Mutating a minibinder against a phage tail assembly chaperone

Target, a phage tail assembly chaperone: MITINMPKARGIKRNQLRAERAPMLSALDVEYQQADERKSTTAKKDIAQRKQALRDVTKHPAIEAATTPDDLKSLSIDNLIIT

Starting binder, 86 residues: SSSSLILSVALDLLLEIQINKKALDSLDEKEMEKKMSEIISKVLKENGVEDKDDIIKIIELLYDNLEDSKKFQKVLKKIIKKVKKQ

Folding the sequences together gives this model.
């Protein structure tokens, strides 16, 4: 009998989110360096907060709440950061 | 990125397997291999996945998830073997 392993499917989703956020984090690293070069403490703090939100995306409770592969498919960086 | 697509397609296939669970559970290994190959090919085509190594990685993710179903794991292993020989 076929049984979907939801804990492992959640792991697949976390890895998908990690792959999607990687270029976003790289772009923010460049923005951070530019803010540092212009000595903007306010911009550096804002960029650091945005990076932390991306890092926290894989800890979002909606991932643990997912009970089907369809629930996982509906999750995106955009909707996980907003909520 | 290629990694994000591989993982997304693996989740799409798990959904398709769940949808087809009752039909797949009723098949012998030969008919299950045929049906699984059809499902996999359809989803790969819909997502534009053509790279052999990417296809193998996707099927390996399914194999790992279905660890409680020896019949399906055996079928997936046969499909992987056929992809490697192409």
């Amino acid at each position: 009998m076929i049984t979907i392993n939801m804990p492992k499917a959640r792991g697949i989703k976390r890895n998908q989110l990690r792959a999607e956020r990687a270029p976003m984090l790289s772009a923010l690293d460049v923005e951070y360096q530019q803010a540092d070069e212009r000595k903007s403490t306010t911009a550096k703090k804002d960029i650091a907060q945005r990076k932390q939100a991306l890092r926290d995306v894989t800890k979002h409770p909606a991932i643990e709440a997912a009970t089907t592969p369809d629930d996982l498919k509906s999750l995106s960086i955009d909707n996980l950061i907003i909520t | 990125s290629s990694s994000s697509l591989i993982l997304s397609v693996a989740l799409d296939l798990l959904l398709e397997i769940q949808i087809n669970k009752k039909a797949l559970d009723s098949l012998d290994e030969k008919e299950m291999e045929k049906k699984m190959s059809e499902i996999i090919s359809k989803v790969l085509k819909e997502n534009g996945v053509e790279d052999k190594d990417d296809i193998i990685k996707i099927i390996e993710l399914l194999y790992d998830n279905l660890e409680d179903s020896k019949k399906f794991q055996k079928v997936l292993k046969k499909i992987i073997k056929k992809v490697k020989k192409q």

The site combined the target's N-terminal strand (M1 to N5), the helix after it (K8 to E20), and a second helical patch around P69, D70 and K73. Binder helix 1 ran across all of these, while the end of helix 3, the following loop and F72 on helix 4 lay toward the N-terminal side. All structures and binding changes here are computed predictions, not observations.

The first mutant combined S3->A, L11->F, D25->L and E67->Q. S3 had grazed target A19, L11 lay against target I12 and K13, D25 hydrogen bonded to the target's I2 backbone, and E67 engaged target N5 and K8. Predicted binding was much weaker, and no reliable pose emerged. A ring crowding position 11 was one possible cause, but no mutation could be singled out.

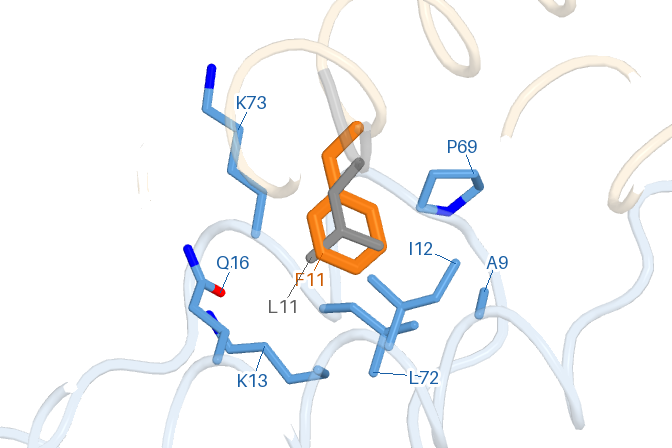
L11->F near target I12, K13 and L72, with the old side chain gray, the new one orange and target residues blue. Dashes in these pictures mark polar contacts in a single prediction; a bond that most other predictions lack is treated as absent in the text.

Next came S3->G, L66->F and F72->H. L66 had only brushed target I2 to I4, while F72 covered target M1 and I2. This was probably a worse binder, by the prediction. F66 reached target I2 and I4, and H72 kept the old neighbors, but binder K21 and E67 lost hydrogen bonds to the strand. The larger loop residue may have shifted it, or histidine may have suited the greasy patch less well.

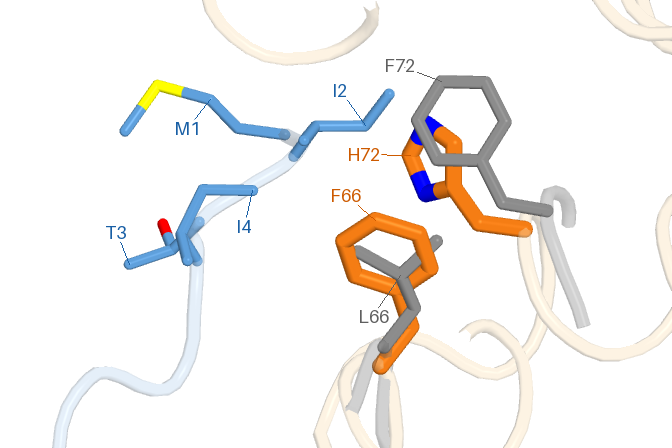
L66->F and F72->H beside target M1 to I4.

Again from the start, a mutant carried S8->K, I19->R and L66->V. S8 had skimmed target Q16, I19 had no lasting partner, and L66 sat loosely by the strand. With these mutations the complex was expected to be more stable, making it the best design so far. R19 formed a salt bridge with target D70 and V66 settled against target I2, while binder K8 still hardly engaged. The new charge pair and snugger loop plausibly outweighed lost polar contacts to target E20 and K8.

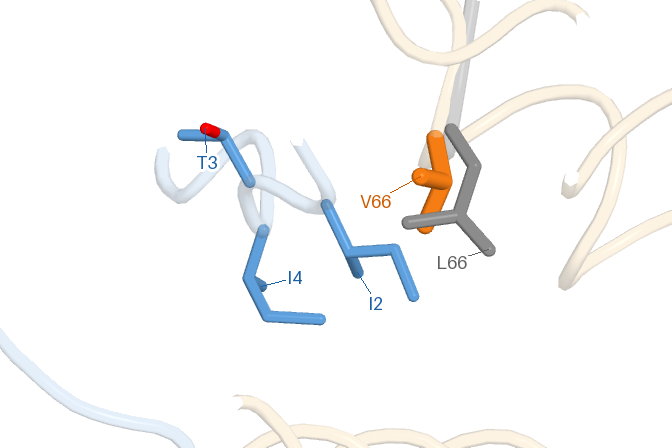
L66->V beside target I2, T3 and I4.

On that background came L15->V and D68->G. L15 had rested on target P69 and D70, and D68 hydrogen bonded to target T3. Predicted binding was stronger, and both mutations were kept. V15 also reached target K73, G68 made a backbone hydrogen bond with target M1, and binder L11 met target L72. Smaller residues may have let the helix and loop seat more closely.

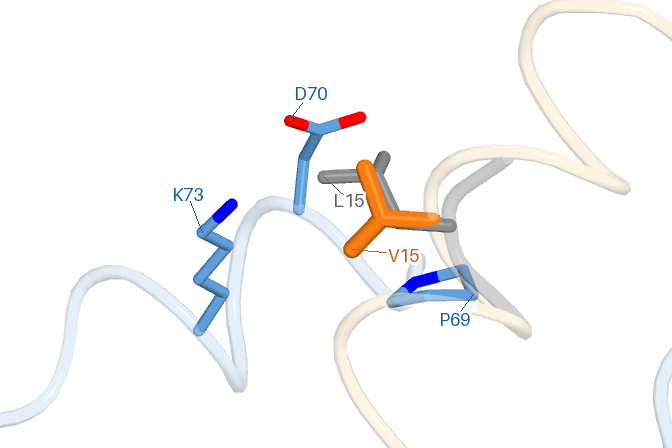
L15->V against target P69, D70 and K73.

Another mutant had L7->E, M32->I and F72->V. L7 had lain along target I12, N15 and Q16, M32 was just within reach of target I2, and F72 leaned on it. The change was predicted to be neutral and was not kept. E7 and V72 retained their partners, while I32 had none. Apparently neither leucine at 7 nor a ring at 72 was essential.

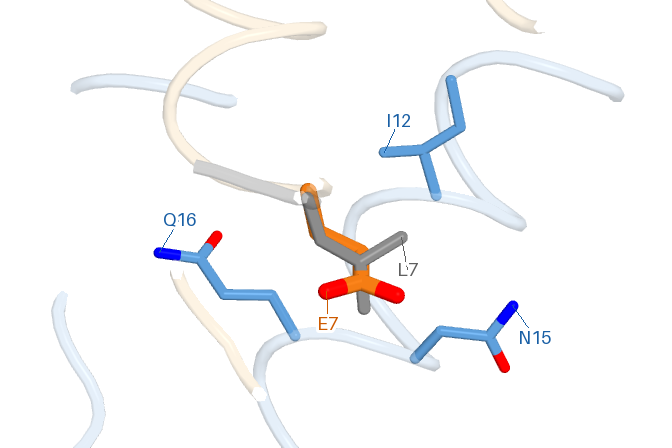
L7->E along target I12, N15 and Q16.

L7->K, D12->Q and F72->R changed those same positions 7 and 72, plus the aspartate paired with target K73. The modelled complex was less stable. Q12 still touched that lysine but without a salt bridge, and binder G68 lost its bond to target M1. K7 and R72 kept the old contacts. Removing an acid and adding bases probably suited this lysine-bearing surface poorly.

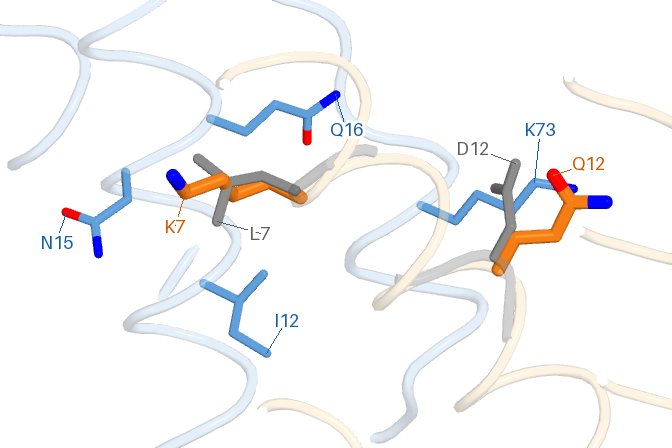
L7->K and D12->Q with target I12, N15, Q16 and K73.

Then came K8->E, L11->Y, L24->V and S69->E. Binder K8 had grazed target Q16, L11 touched target L72, and L24 and S69 both met target I2. Computed binding was much weaker. Yet E8 hydrogen bonded to target Q16, and Y11 bonded to the target's A9 backbone amid I12, K13, L72 and K73. E69 left target I2 and binder L14 left target I4. Perhaps the ring wedged the partners apart, in which case its extra contacts were misleading.

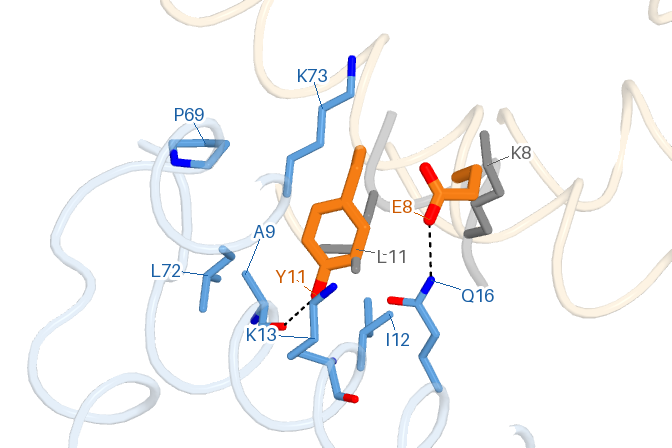
L11->Y and K8->E among target A9, I12, K13, Q16, L72 and K73.

The next set was L7->Q, L11->R, L14->A and R19->W. The leucines had touched target I12, L72 and I4 respectively, among others, and R19 paired with target D70. This was predicted to be a far worse binder, with no trustworthy pose. It stripped hydrophobic surface, removed a salt bridge and put a positive charge near target K13 and K73, any of which could have hurt.

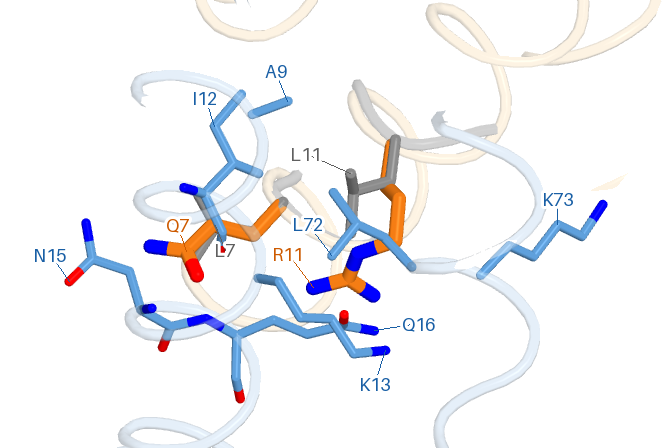
L11->R and L7->Q laid onto the earlier design's pose, near target I12, K13, Q16 and K73.

L7->E was then paired with K21->R. L7 had flanked target I12, N15 and Q16, and K21 lay over target M1 and I2, bonding to the I2 backbone. The complex was expected to be about as stable as before, so neither was kept. E7 held the same neighbors, and R21 stayed in place without the hydrogen bond, suggesting that this bond was dispensable.

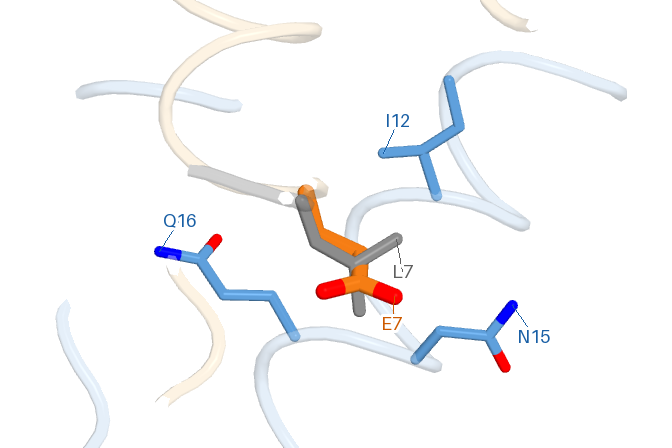
L7->E next to target I12, N15 and Q16.

L11->Y and Q18->I replaced the residues touching target L72 and P69, respectively. Predicted binding was much weaker, and the binder could not be placed reliably. Every mutant with a ring at 11 had now fared badly, which pointed to limited room there, although Q18->I could also have contributed.

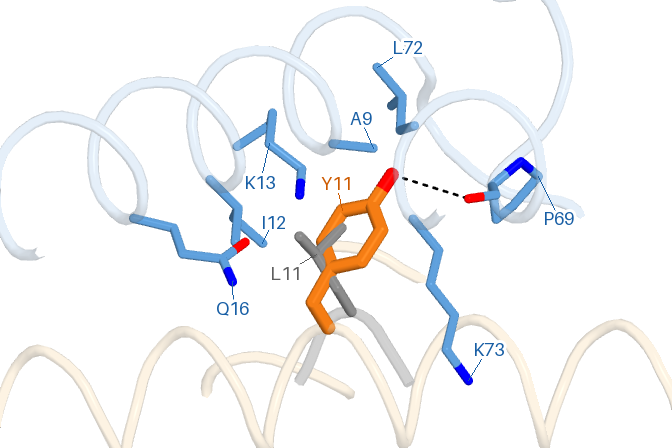
L11->Y surrounded by target I12, K13, P69, L72 and K73.

Another mutant combined Q18->Y, D25->E and N65->Y. Q18 had rested on target P69, D25 held target M1 and I2, and N65 touched target K8 and bonded to the target backbone at N5 and A9. The prediction was a far worse binder. Y18 added target I4 and T68, E25 kept the old contacts, and Y65 gained target I12 but lost the A9 bond. The added bulk may have been awkward, but the contacts did not explain so large a drop.

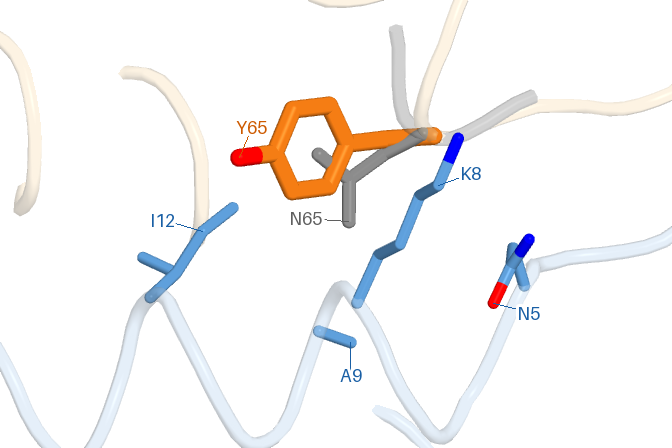
N65->Y near target N5, K8, A9 and I12.

Next were L14->R, Q18->D, D64->S and F72->N. L14 had spanned target I4 and P69, Q18 also met that proline, D64 bonded through its backbone to target K8, and F72 covered target I2. The modelled complex was much less stable. S64 kept its bond, but R14 lost target I4, N72 scarcely reached the strand, and D18 sat near target D70. Like-charge repulsion and poorer hydrophobic cover were likely causes.

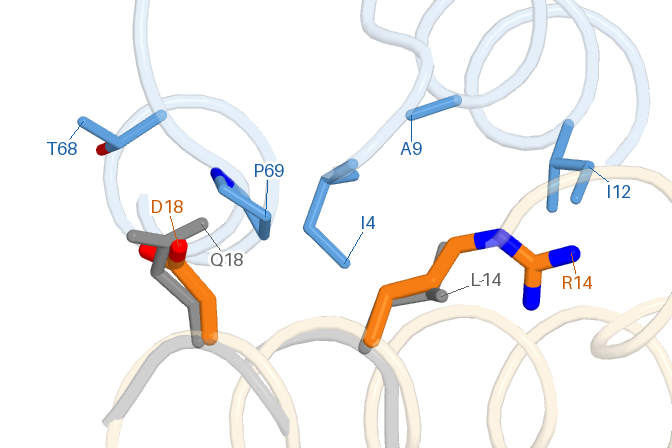
L14->R and Q18->D around target I4, T68 and P69.

L7->V, E67->R, S69->P and F72->L followed. L7 had touched target I12, N15 and Q16, E67 ran along target T3 and N5, and S69 and F72 met target I2. Predicted binding was weaker. V7 lost target I12, binder P69 drew away from the strand, and binder G68 lost its bond to target M1, though R67 and L72 stayed in contact. Proline may have distorted the loop.

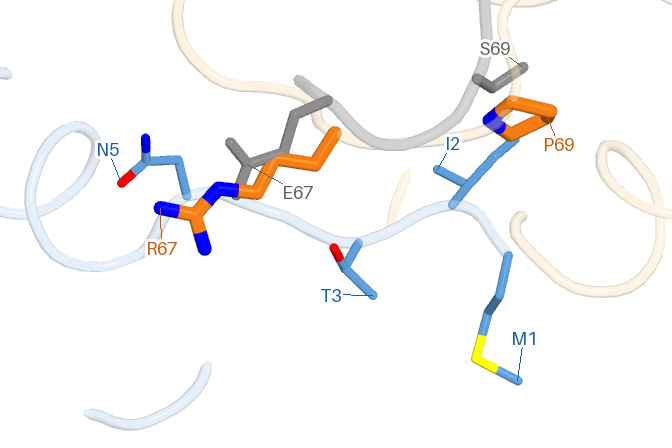
E67->R and S69->P along target M1, I2, T3 and N5.

Then came L7->A, L11->I, L14->N and E67->T. The leucines had met target I12, N15 and Q16 (from 7), L72 (from 11), and I4 and P69 (from 14), while E67 paired its backbone with target T3. This was predicted to be a better binder and became the best design so far. I11 nestled among target I12, K13, L72 and K73, N14 kept its partners, and T67 added a hydrogen bond to the target's T3 backbone. A7 touched only target Q16. Compact side chains seemed to fit well, though the credit could not be divided.

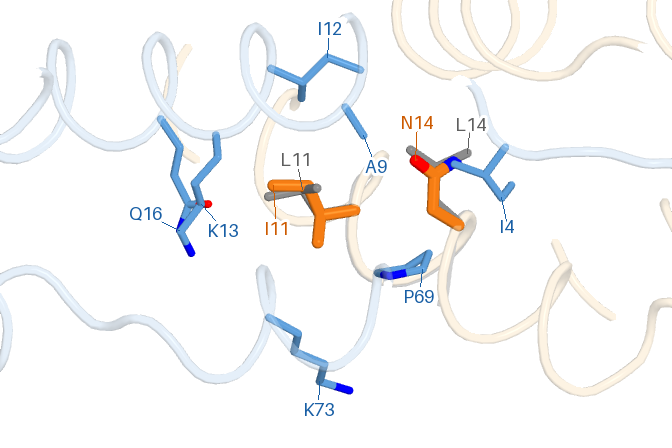
L11->I and L14->N among target I4, I12, K13, P69 and K73.

From there, I11->L reversed the mutation in that pocket, and K21->Q changed a residue lying over target M1 and I2. The complex was expected to be about as stable, and neither was adopted. L11 shifted toward target A9, I12 and K13, and Q21 kept its neighbors. Either aliphatic residue appeared to serve at 11, so isoleucine alone probably did not explain the previous gain.

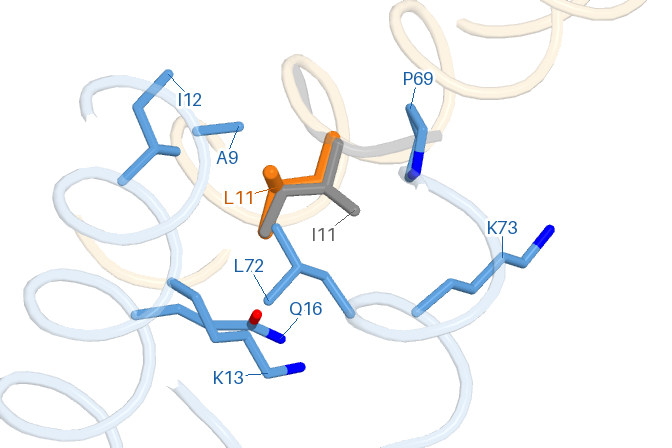
I11->L among target A9, I12, K13, L72 and K73.

N14->K and D25->S altered the residue between target I4 and P69 and the one holding target M1 and I2. Computed binding was much weaker. K14 extended to target A9, binder I11 lost target L72, and S25 lost the hydrogen bond and most of its contact. Like arginine before it, a long cation may have fitted badly at 14, and serine may have been too short at 25.

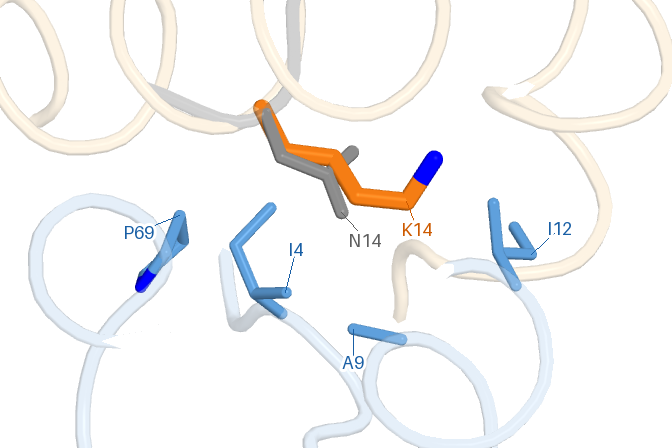
N14->K near target I4, A9, I12 and P69.

D25->Y and T67->S changed residues that hydrogen bonded to the target backbone at I2 and T3, respectively. The change was predicted to be neutral and was not kept. Y25 still covered target M1 and I2 without the bond, and S67 retained just the backbone pairing. Neither side-chain bond seemed essential, perhaps because tyrosine compensated with its surface.

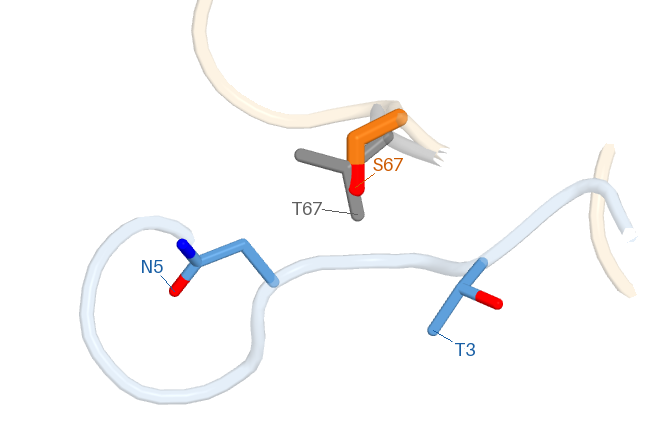
T67->S beside target T3 and N5.

The best design overall carried L7->A, S8->K, L11->I, L14->N, L15->V, I19->R, L66->V, E67->T and D68->G. It was predicted to bind far better than the start, with a confidently modelled interface.

Final binder: SSSSLIAKVAIDLNVEIQRNKKALDSLDEKEMEKKMSEIISKVLKENGVEDKDDIIKIIELLYDNVTGSKKFQKVLKKIIKKVKKQ

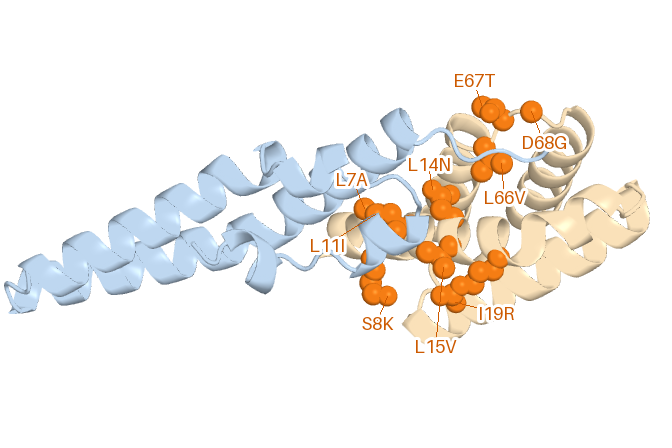
The final complex, with the target pale blue, the binder pale orange and the mutated side chains as orange spheres.

The predictions favored a compact helix 1 face: isoleucine or leucine at binder position 11 by target I12, K13 and L72, asparagine or leucine at 14, and valine at 15 and glutamine at 18 against target P69. Alongside went an acid at 12 for target K73 and arginine at 19 for target D70. The target's N-terminal strand was best met by backbone hydrogen bonds from binder N65, T67 and G68, with residues 21, 25 and a hydrophobic 72 covering its tip. Position 7 accepted alanine, leucine or glutamate.

Since mutations always came in groups, the warnings are inferences. The predictions went against rings or arginine at 11, long cations at 14, an acid at 18 near target D70, serine at 25, proline at 69 and polar residues at 72.